The target is the ParE-like toxin domain-containing protein from Xenorhabdus, and the binder is an antibody Fv, with a heavy chain (HC) and a light chain (LC) variable domain.

Target sequence: MMICHSRTPEKIMSKAKMQLNRFKQGERISRKVKCTGKQKGAYSTLKINVGAFWRLLSRDAGKNWELMTHERYNKEILK

Starting antibody: VH: EVQLVQSGPELKKPGASVKVSCKASGYTFTNNLMNWVRQAPGQGLEWMGWINPDTGEPTYADDFKGRFVFSLDTSVSTAYLQISSLKAEDTAVYYCERDDENSNWGQGTLVTVSS VL: DIQVTQSPSSLSASVGDRVTITCITSTDVDYYLNWYQQKPGKVPKLLISGYHRLQPGVPSRFSGSGSGTDFTLTISSLQPEDVATYYCLQDGSTPETFGQGTKVEIK

Computed backbone of the complex, before any changes:
Amino acid sequence: MMICHSRTPEKIMSKAKMQLNRFKQGERISRKVKCTGKQKGAYSTLKINVGAFWRLLSRDAGKNWELMTHERYNKEILK
Amino acid sequence: EVQLVQSGPELKKPGASVKVSCKASGYTFTNNLMNWVRQAPGQGLEWMGWINPDTGEPTYADDFKGRFVFSLDTSVSTAYLQISSLKAEDTAVYYCERDDENSNWGQGTLVTVSS
Amino acid sequence: DIQVTQSPSSLSASVGDRVTITCITSTDVDYYLNWYQQKPGKVPKLLISGYHRLQPGVPSRFSGSGSGTDFTLTISSLQPEDVATYYCLQDGSTPETFGQGTKVEIK
Repeated sequence: MMICHSRTPEKIMSKAKMQLNRFKQGERISRKVKCTGKQKGAYSTLKINVGAFWRLLSRDAGKNWELMTHERYNKEILK
Repeated sequence: EVQLVQSGPELKKPGASVKVSCKASGYTFTNNLMNWVRQAPGQGLEWMGWINPDTGEPTYADDFKGRFVFSLDTSVSTAYLQISSLKAEDTAVYYCERDDENSNWGQGTLVTVSS
Repeated sequence: DIQVTQSPSSLSASVGDRVTITCITSTDVDYYLNWYQQKPGKVPKLLISGYHRLQPGVPSRFSGSGSGTDFTLTISSLQPEDVATYYCLQDGSTPETFGQGTKVEIK
């Protein structure tokens, strides 16, 4: 399941869906993320890169994903 | 090493059809969008669109909606561009380009449409 | 559709000169502006993505700057091997749009 910002470029949406298909098929494209805020340690937090400037973030070990800019991602992992 | 190898040059008459191939190697074909770019002789680059090899869905620039069809055969990691009802103004080099942070281009395929 | 106006259309400069090429987009494309180099008789090559990200193996004399609608490619010290046509491409909106190109020659 993926949630995205309403202003995401069409190309980025296509790339994100392709990345999630790779993850779903077992390819090791995700990284564990060190969260420093109150979400620390509760669930396995994962990221997937979508090019240089976008990220997919999961807080539930890859069940649900949020597509965001790398700038927003950096803020999110501090929560 | 990523390689995109395109089919050889084509000489066609107006009204004919052509199918250009772009065989990919060195990466998982379904992981990247494949762009098509046209360059008429002495002219600039023109984005034609892309095909999503994961879903098979093409996206076309407005000028290329109609006679231009993107397709693929994932079993041989190959993308295709088919042009029907060829016109003289279709004379150009057609490139496939792997949409990636490091971009990879095919060598180009010259299609010449002449009476 | 986003229009991309590239200037100048051509230029001639001496080895060692600083060269500047400009792309202006009709709409804000944020950082989604890329620069390509096409040497005579060769296929295009990506130099810069995301308006400023230099591709691996591209000499450091190339740089990109700008954002939004105004973007610049700079060659700090032109070399003989930089003779080429340079194109910008916006990919922040579909359809993607190339600038018309800038032909760079040595005097």

Every structure and every binding effect described here is computed; nothing has been measured in a laboratory.

The first round makes one substitution in the starting antibody, L to M at position 33 of the HC, counting sequentially along the chain. The predicted effect is negative, so the starting antibody remains the best design so far. L33 sits in CDR-H1, where it lies against S14 and M18 on a target helix. The model gives no dependable placement for M33. Both side chains are hydrophobic, so polarity is unlikely to be the issue; the different shape of M may matter, but the contacts do not settle it.

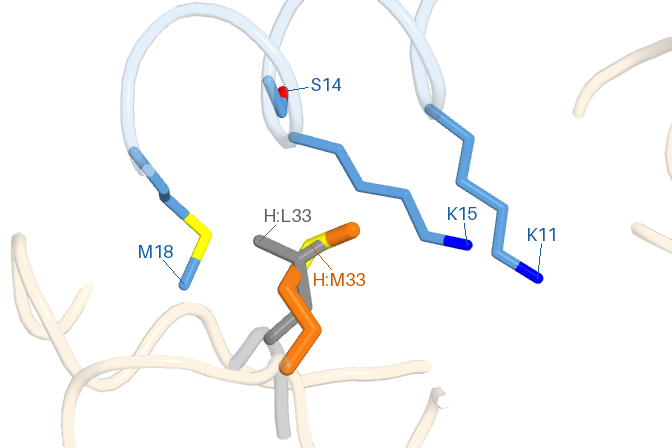
HC L to M at position 33, near target residues K11, S14, K15 and M18, with the old side chain in gray, the new one in orange and the target in blue. These views use one predicted model apiece and draw its polar contacts as dashes; the text follows the consensus of the predictions, so the two can differ.

The next round pairs N to H at HC position 31, in CDR-H1, with Y to T at LC position 31, in CDR-L1. Together they are expected to enhance affinity, and both are carried forward. On the HC, N31 touches target R22 and hydrogen-bonds to it; H31 still touches R22 but hydrogen-bonds to target E27 instead. On the LC, Y31 rests on target F53, whereas T31 has no lasting contact with the target, and LC R53 now covers F53. The new link to E27 may help, but the pair was tested together, so neither substitution can claim the gain.

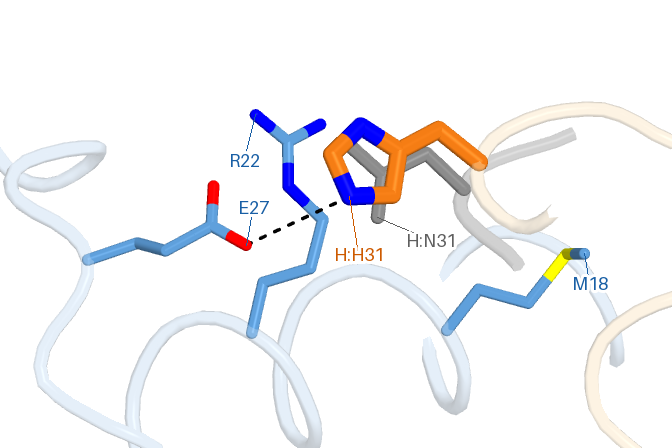
HC N to H at position 31, shown with target residues M18, R22 and E27.

Two HC substitutions follow: D to Y at position 54, in CDR-H2, and E to T at position 101, in CDR-H3. The pair is expected to reduce affinity, and the best design so far is unchanged. Before the change, D54 lies against target M18, while the side chain of E101 touches A52 and hydrogen-bonds to its backbone. Neither new side chain can be placed reliably. T is shorter than E and may not reach A52, but this round cannot say how much of the loss belongs to either position.

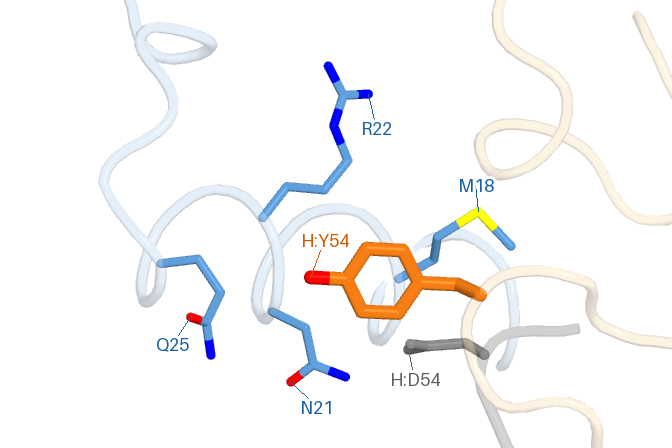
HC D to Y at position 54, shown with target residues M18, N21, R22 and Q25.

On the LC, the substitution is T to V at position 94, in CDR-L3. The predicted effect is close to neutral, and the best design so far keeps its T. T94 touches target E10 and hydrogen-bonds to it. V94 keeps the touch but, lacking a hydroxyl, loses the hydrogen bond. That bond therefore seems to contribute little to predicted binding.

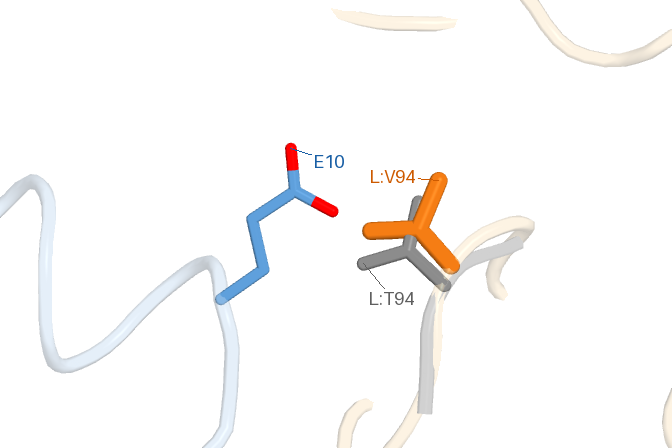
LC T to V at position 94, shown with target residue E10.

HC position 31 is changed again, this time from H to D. The predicted effect is strongly negative, and H31 stays. In the best design so far, H31 touches target R22 and hydrogen-bonds to E27. No reliable placement is available for D31. A likely reason for the loss is charge: D is acidic, and so is the neighboring E27, which would be expected to repel it.

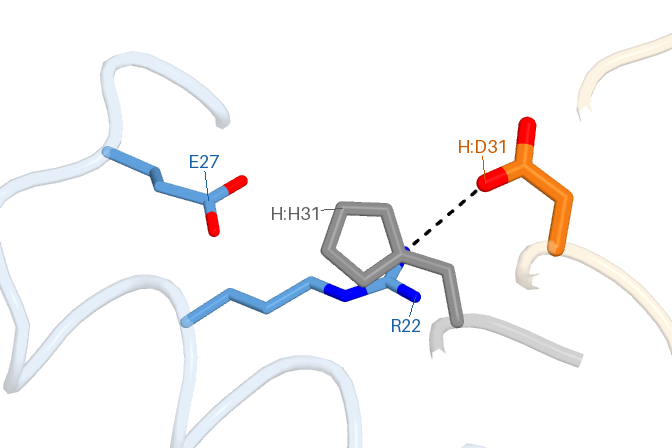
HC H to D at position 31, shown with target residues R22 and E27.

A double LC substitution comes next: Y to I at position 32, in CDR-L1, and G to L at position 50, in CDR-L2. Its predicted effect is negative, and neither change is kept. Y32 touches P9 and W54 of the target and hydrogen-bonds to W54; I32 leaves both and moves to F53. G50 has only marginal contact with F53, while L50 rests fully on it. Elsewhere, HC L33 reaches K15 and HC N52 hydrogen-bonds to S14, but HC E101 loses its bond to the A52 backbone, LC R53 leaves F53, and LC T94 loses its bond to E10. The added hydrophobic contact on F53 apparently does not repay these losses, though the pair cannot be separated.

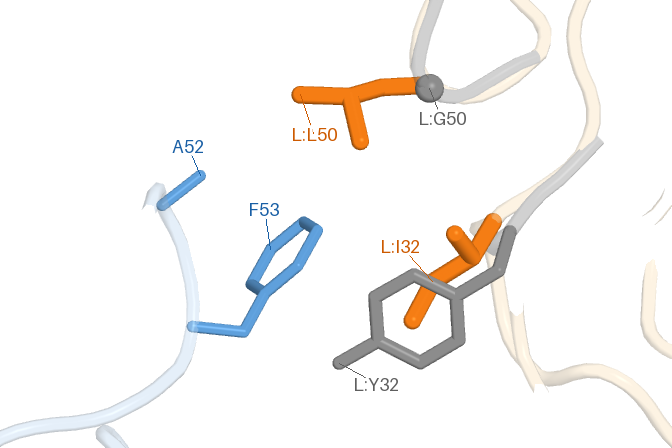
LC Y to I at position 32 and G to L at position 50, with the old binder laid onto the new pose, near target residues A52 and F53.

The following round tests E to T at HC position 101 by itself. Affinity is expected to fall sharply, and E101 is retained. Its side chain hydrogen-bonds to the backbone of target A52 and touches that residue; T101 has no dependable placement. The shorter T probably cannot span the same distance. This also shows that the substitution is harmful without any change at position 54, so the effect of Y at HC position 54 remains unknown.

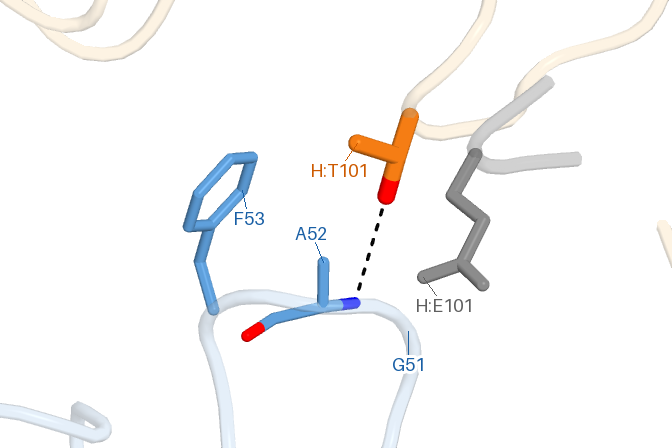
HC E to T at position 101, shown with target residues G51, A52 and F53.

Here H to D at HC position 31 is combined with E to L at LC position 96, in CDR-L3. The combination is expected to reduce affinity, and the best design so far stands. This time D31 can be placed, and it forms a salt bridge with target R22, while the hydrogen bond of H31 to E27 is gone. L96 has no lasting contact, so the salt bridge from LC E96 to target K11 is lost. HC L33 also leaves M18, and LC Y32 loses its bond to W54, although HC E101 gains contact with F53 and the LC T94 backbone bonds to E10. Pairing with R22 evidently does not rescue D31, which is predicted to be harmful alone; the share due to L96 is unresolved.

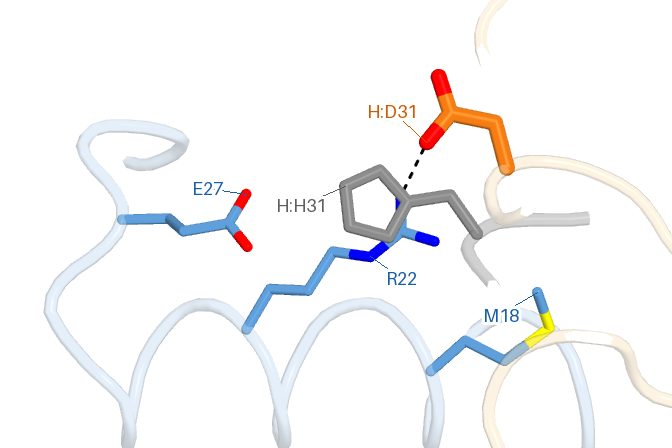
HC H to D at position 31, shown with target residues M18, R22 and E27.

In CDR-H3, the substitution is D to Q at HC position 99. The predicted effect is strongly negative, and D99 is kept. D99 touches target K11 and forms salt bridges with both K11 and K15. Q99 cannot be placed with confidence. Q is polar but uncharged, so it cannot form a salt bridge with either lysine, which is the likely cause of the loss.

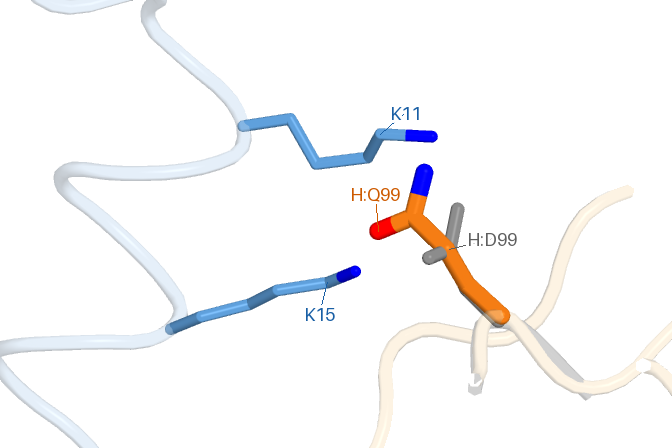
HC D to Q at position 99, with the variant laid onto the earlier design's pose, near target residues K11 and K15.

Back in CDR-L1, Y gives way to W at LC position 32. This is expected to reduce affinity greatly, and Y32 remains. Y32 touches target P9 and W54 and hydrogen-bonds to W54, while W32 has no reliable placement. Both side chains are aromatic, so aromatic character alone is not enough here; the larger W may simply be too bulky.

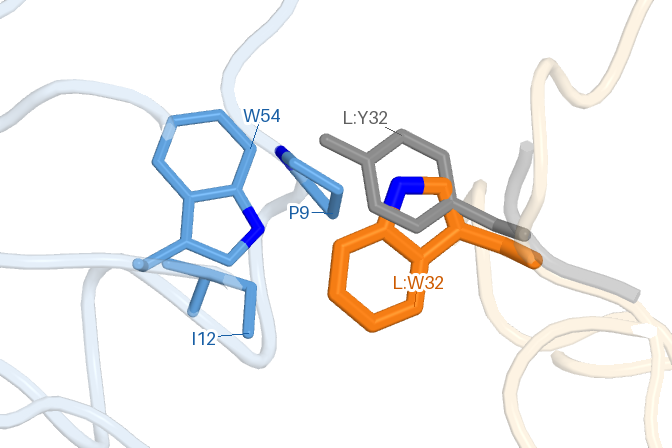
LC Y to W at position 32, shown with target residues P9, I12 and W54.

LC position 94 is tried with another side chain, T to N. Predicted affinity is about level with the best design so far, which is left as it is. N94 does what T94 does: it touches target E10 and hydrogen-bonds to it. With the same contacts preserved by another small polar side chain, a flat result is unsurprising.

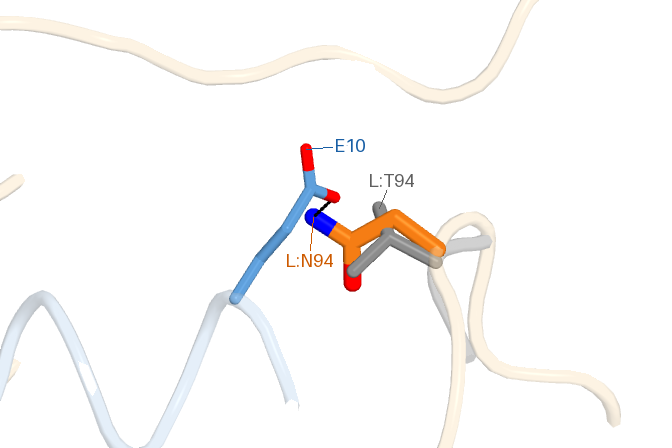
LC T to N at position 94, shown with target residue E10.

Another pair joins D to G at HC position 99 with G to A at LC position 92, in CDR-L3. The predicted effect is strongly negative, and both original residues stay. G has no side chain with which to replace the salt bridges of D99 to target K11 and K15. LC G92 only grazes target P9. Neither new residue can be placed reliably. The missing charge at HC position 99 is the more plausible cause, since Q is also predicted to be harmful there, but A92 has not been tested alone.

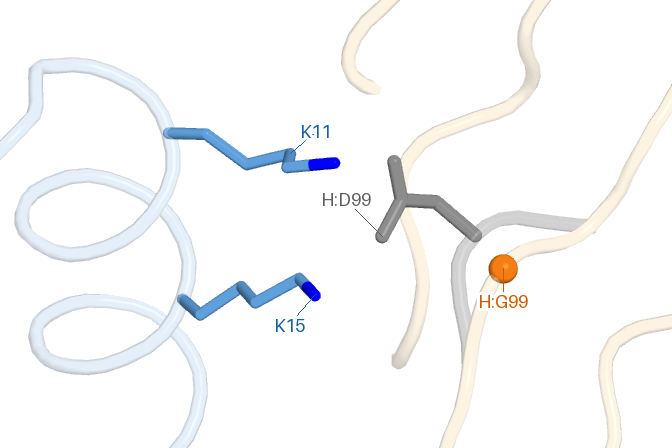
HC D to G at position 99, with the variant laid onto the earlier design's pose, near target residues K11 and K15.

Two acidic residues are introduced together on the HC: H to D at position 31 and D to E at position 99. Affinity is expected to drop, and the best design so far does not change. E99 keeps the negative charge of D99 with a longer side chain, but the model places neither new residue dependably, so it is unclear whether the salt bridges to target K11 and K15 survive. D31 is already predicted to be harmful alone, which leaves E99 without a verdict of its own.

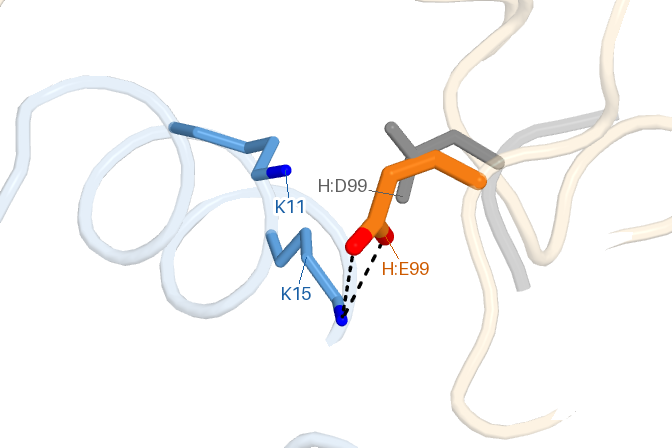
HC D to E at position 99, shown with target residues K11 and K15.

The next substitution is D to E at HC position 54, in CDR-H2. The predicted effect is positive, and E54 joins the best design so far. D54 touches only M18 on the target helix. E54 keeps that contact, adds N21, and hydrogen-bonds to N21. As this is a single change, the predicted gain belongs to it, and the extra length of E is the likely reason: the charge is the same, but the reach is greater.

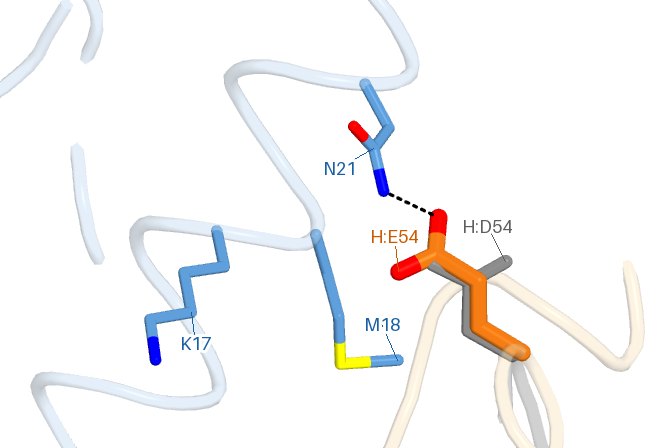
HC D to E at position 54, shown with target residues K17, M18 and N21.

Now two LC substitutions are made together: T to F at position 31, in CDR-L1, and G to R at position 92, in CDR-L3. They are expected to enhance affinity, and both are carried forward. T31 has no lasting contact, whereas F31 settles on target F53, a pairing of two aromatic rings. R92 raises a concern, because it lies close to target R7, which has the same charge. The contact with F53 is the more obvious benefit, but the two changes are not separated.

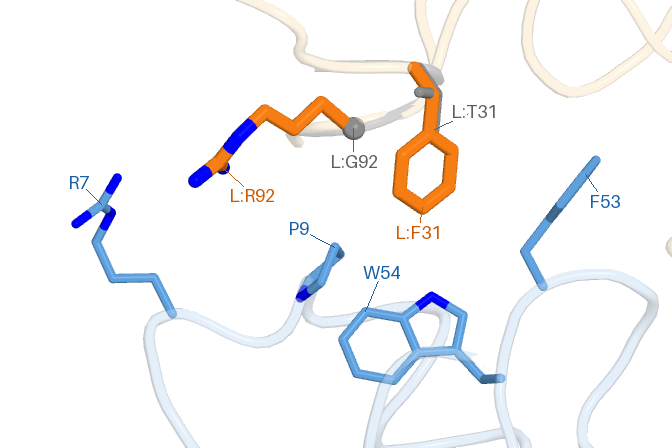
LC T to F at position 31 and G to R at position 92, shown with target residues R7, P9, F53 and W54.

This round combines H to N at HC position 31 with R to A at LC position 92. The predicted effect is negative, so H31 and R92 both stay. N31 still touches target R22, as H31 does. A92 has only slight contact with target P9 and no longer places a positive charge near R7. The contacts do not explain the loss, and they do not show which of the two substitutions causes it.

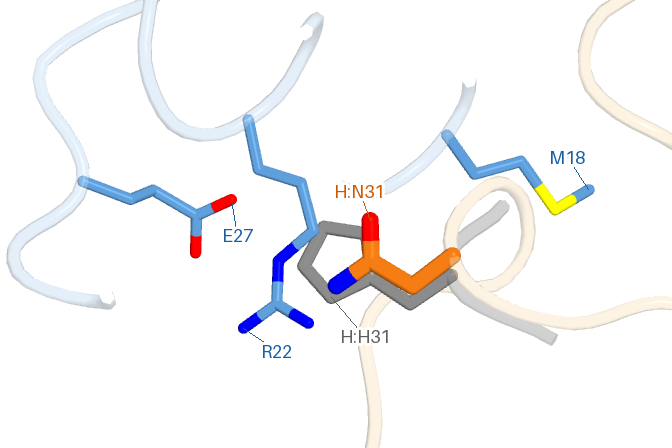
HC H to N at position 31, shown with target residues M18, R22 and E27.

LC position 32 changes once more, from Y to M. This is expected to enhance affinity, and M32 enters the best design so far. Y32 touches target P9 and W54 and hydrogen-bonds to W54. M32 gives up that bond, keeps P9 and adds I12, while LC F31 now covers W54. The hydrophobic, flexible M probably suits P9 and I12 well, and the hydrogen bond appears dispensable.

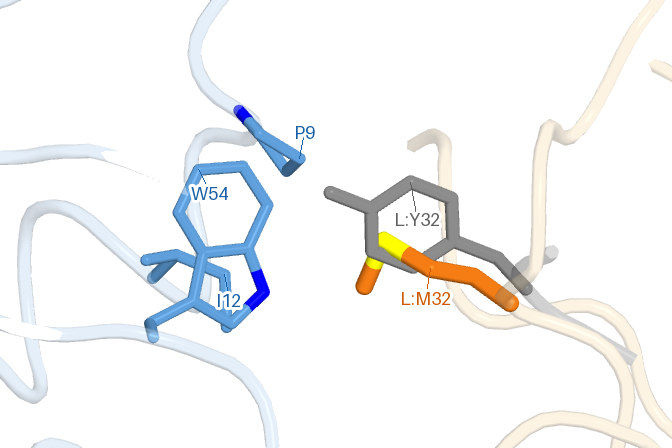
LC Y to M at position 32, shown with target residues P9, I12 and W54.

Two HC substitutions are then combined: T to H at position 59, in CDR-H2, and E to Q at position 101, in CDR-H3. The predicted effect is about neutral, and neither is adopted. T59 is only marginally in contact with target E10, while H59 hydrogen-bonds to it. Q101 keeps the side-chain hydrogen bond to the A52 backbone. HC N35 gains a bond to K11 and HC N52 gains contact with M18, but LC D91 loses its salt bridge with K11 and LC T94 its bond to E10. These gains and losses may roughly cancel.

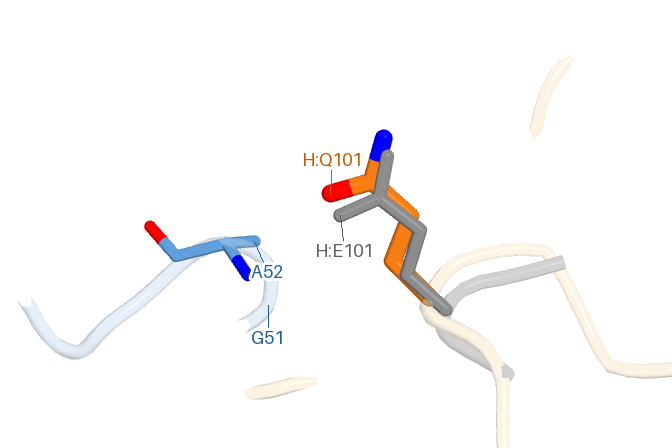
HC E to Q at position 101, shown with target residues G51 and A52.

The best design overall is the one reached with M at LC position 32. It differs from the starting antibody by H31 and E54 on the HC and by F31, M32 and R92 on the LC, and its predicted affinity is far better than that of the start.

Final antibody: VH: EVQLVQSGPELKKPGASVKVSCKASGYTFTHNLMNWVRQAPGQGLEWMGWINPETGEPTYADDFKGRFVFSLDTSVSTAYLQISSLKAEDTAVYYCERDDENSNWGQGTLVTVSS VL: DIQVTQSPSSLSASVGDRVTITCITSTDVDFMLNWYQQKPGKVPKLLISGYHRLQPGVPSRFSGSGSGTDFTLTISSLQPEDVATYYCLQDRSTPETFGQGTKVEIK

In its modelled complex, LC F31 touches target F53, W54 and T69. The side chain of LC R92 hydrogen-bonds to the backbone of R7 and touches P9, which may offset its closeness to a like charge.

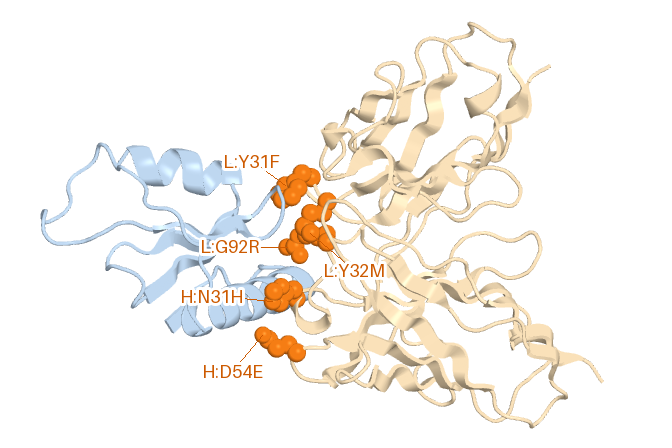
The whole final complex, with the target in pale blue, the binder in pale orange and the side chains that differ from the starting antibody as orange spheres.

Taken together, the predictions favor a binder that meets this target's basic helix with acidic side chains. HC position 99 matters most clearly: D sits between K11 and K15, uncharged Q is strongly disfavored, and G fares as badly in a pair. E there is unresolved. LC D91 and E96 also form salt bridges with K11, though neither has been tested by a substitution of its own.

Reach matters as well as charge. HC position 54 favors E, which extends to N21. HC position 101 needs a side chain long enough to hydrogen-bond to the A52 backbone: E does this, Q appears to do it equally well within a neutral pair, and T is strongly disfavored. HC position 31, beside R22 and E27, favors H and should not be D; N looks weaker, but only in paired tests. HC position 33 favors L over M.

On the LC, the loop around F53 and the nearby P9, I12 and W54 call for hydrophobic side chains of the right shape. Position 32 favors M over Y, strongly disfavors W, and gives no support to I, which was tested only alongside another change. F at position 31 and R at position 92 arrive together in a favorable pair, so their separate worth is uncertain. Position 94, facing E10, tolerates T, V or N, which makes it a poor place to look for large gains.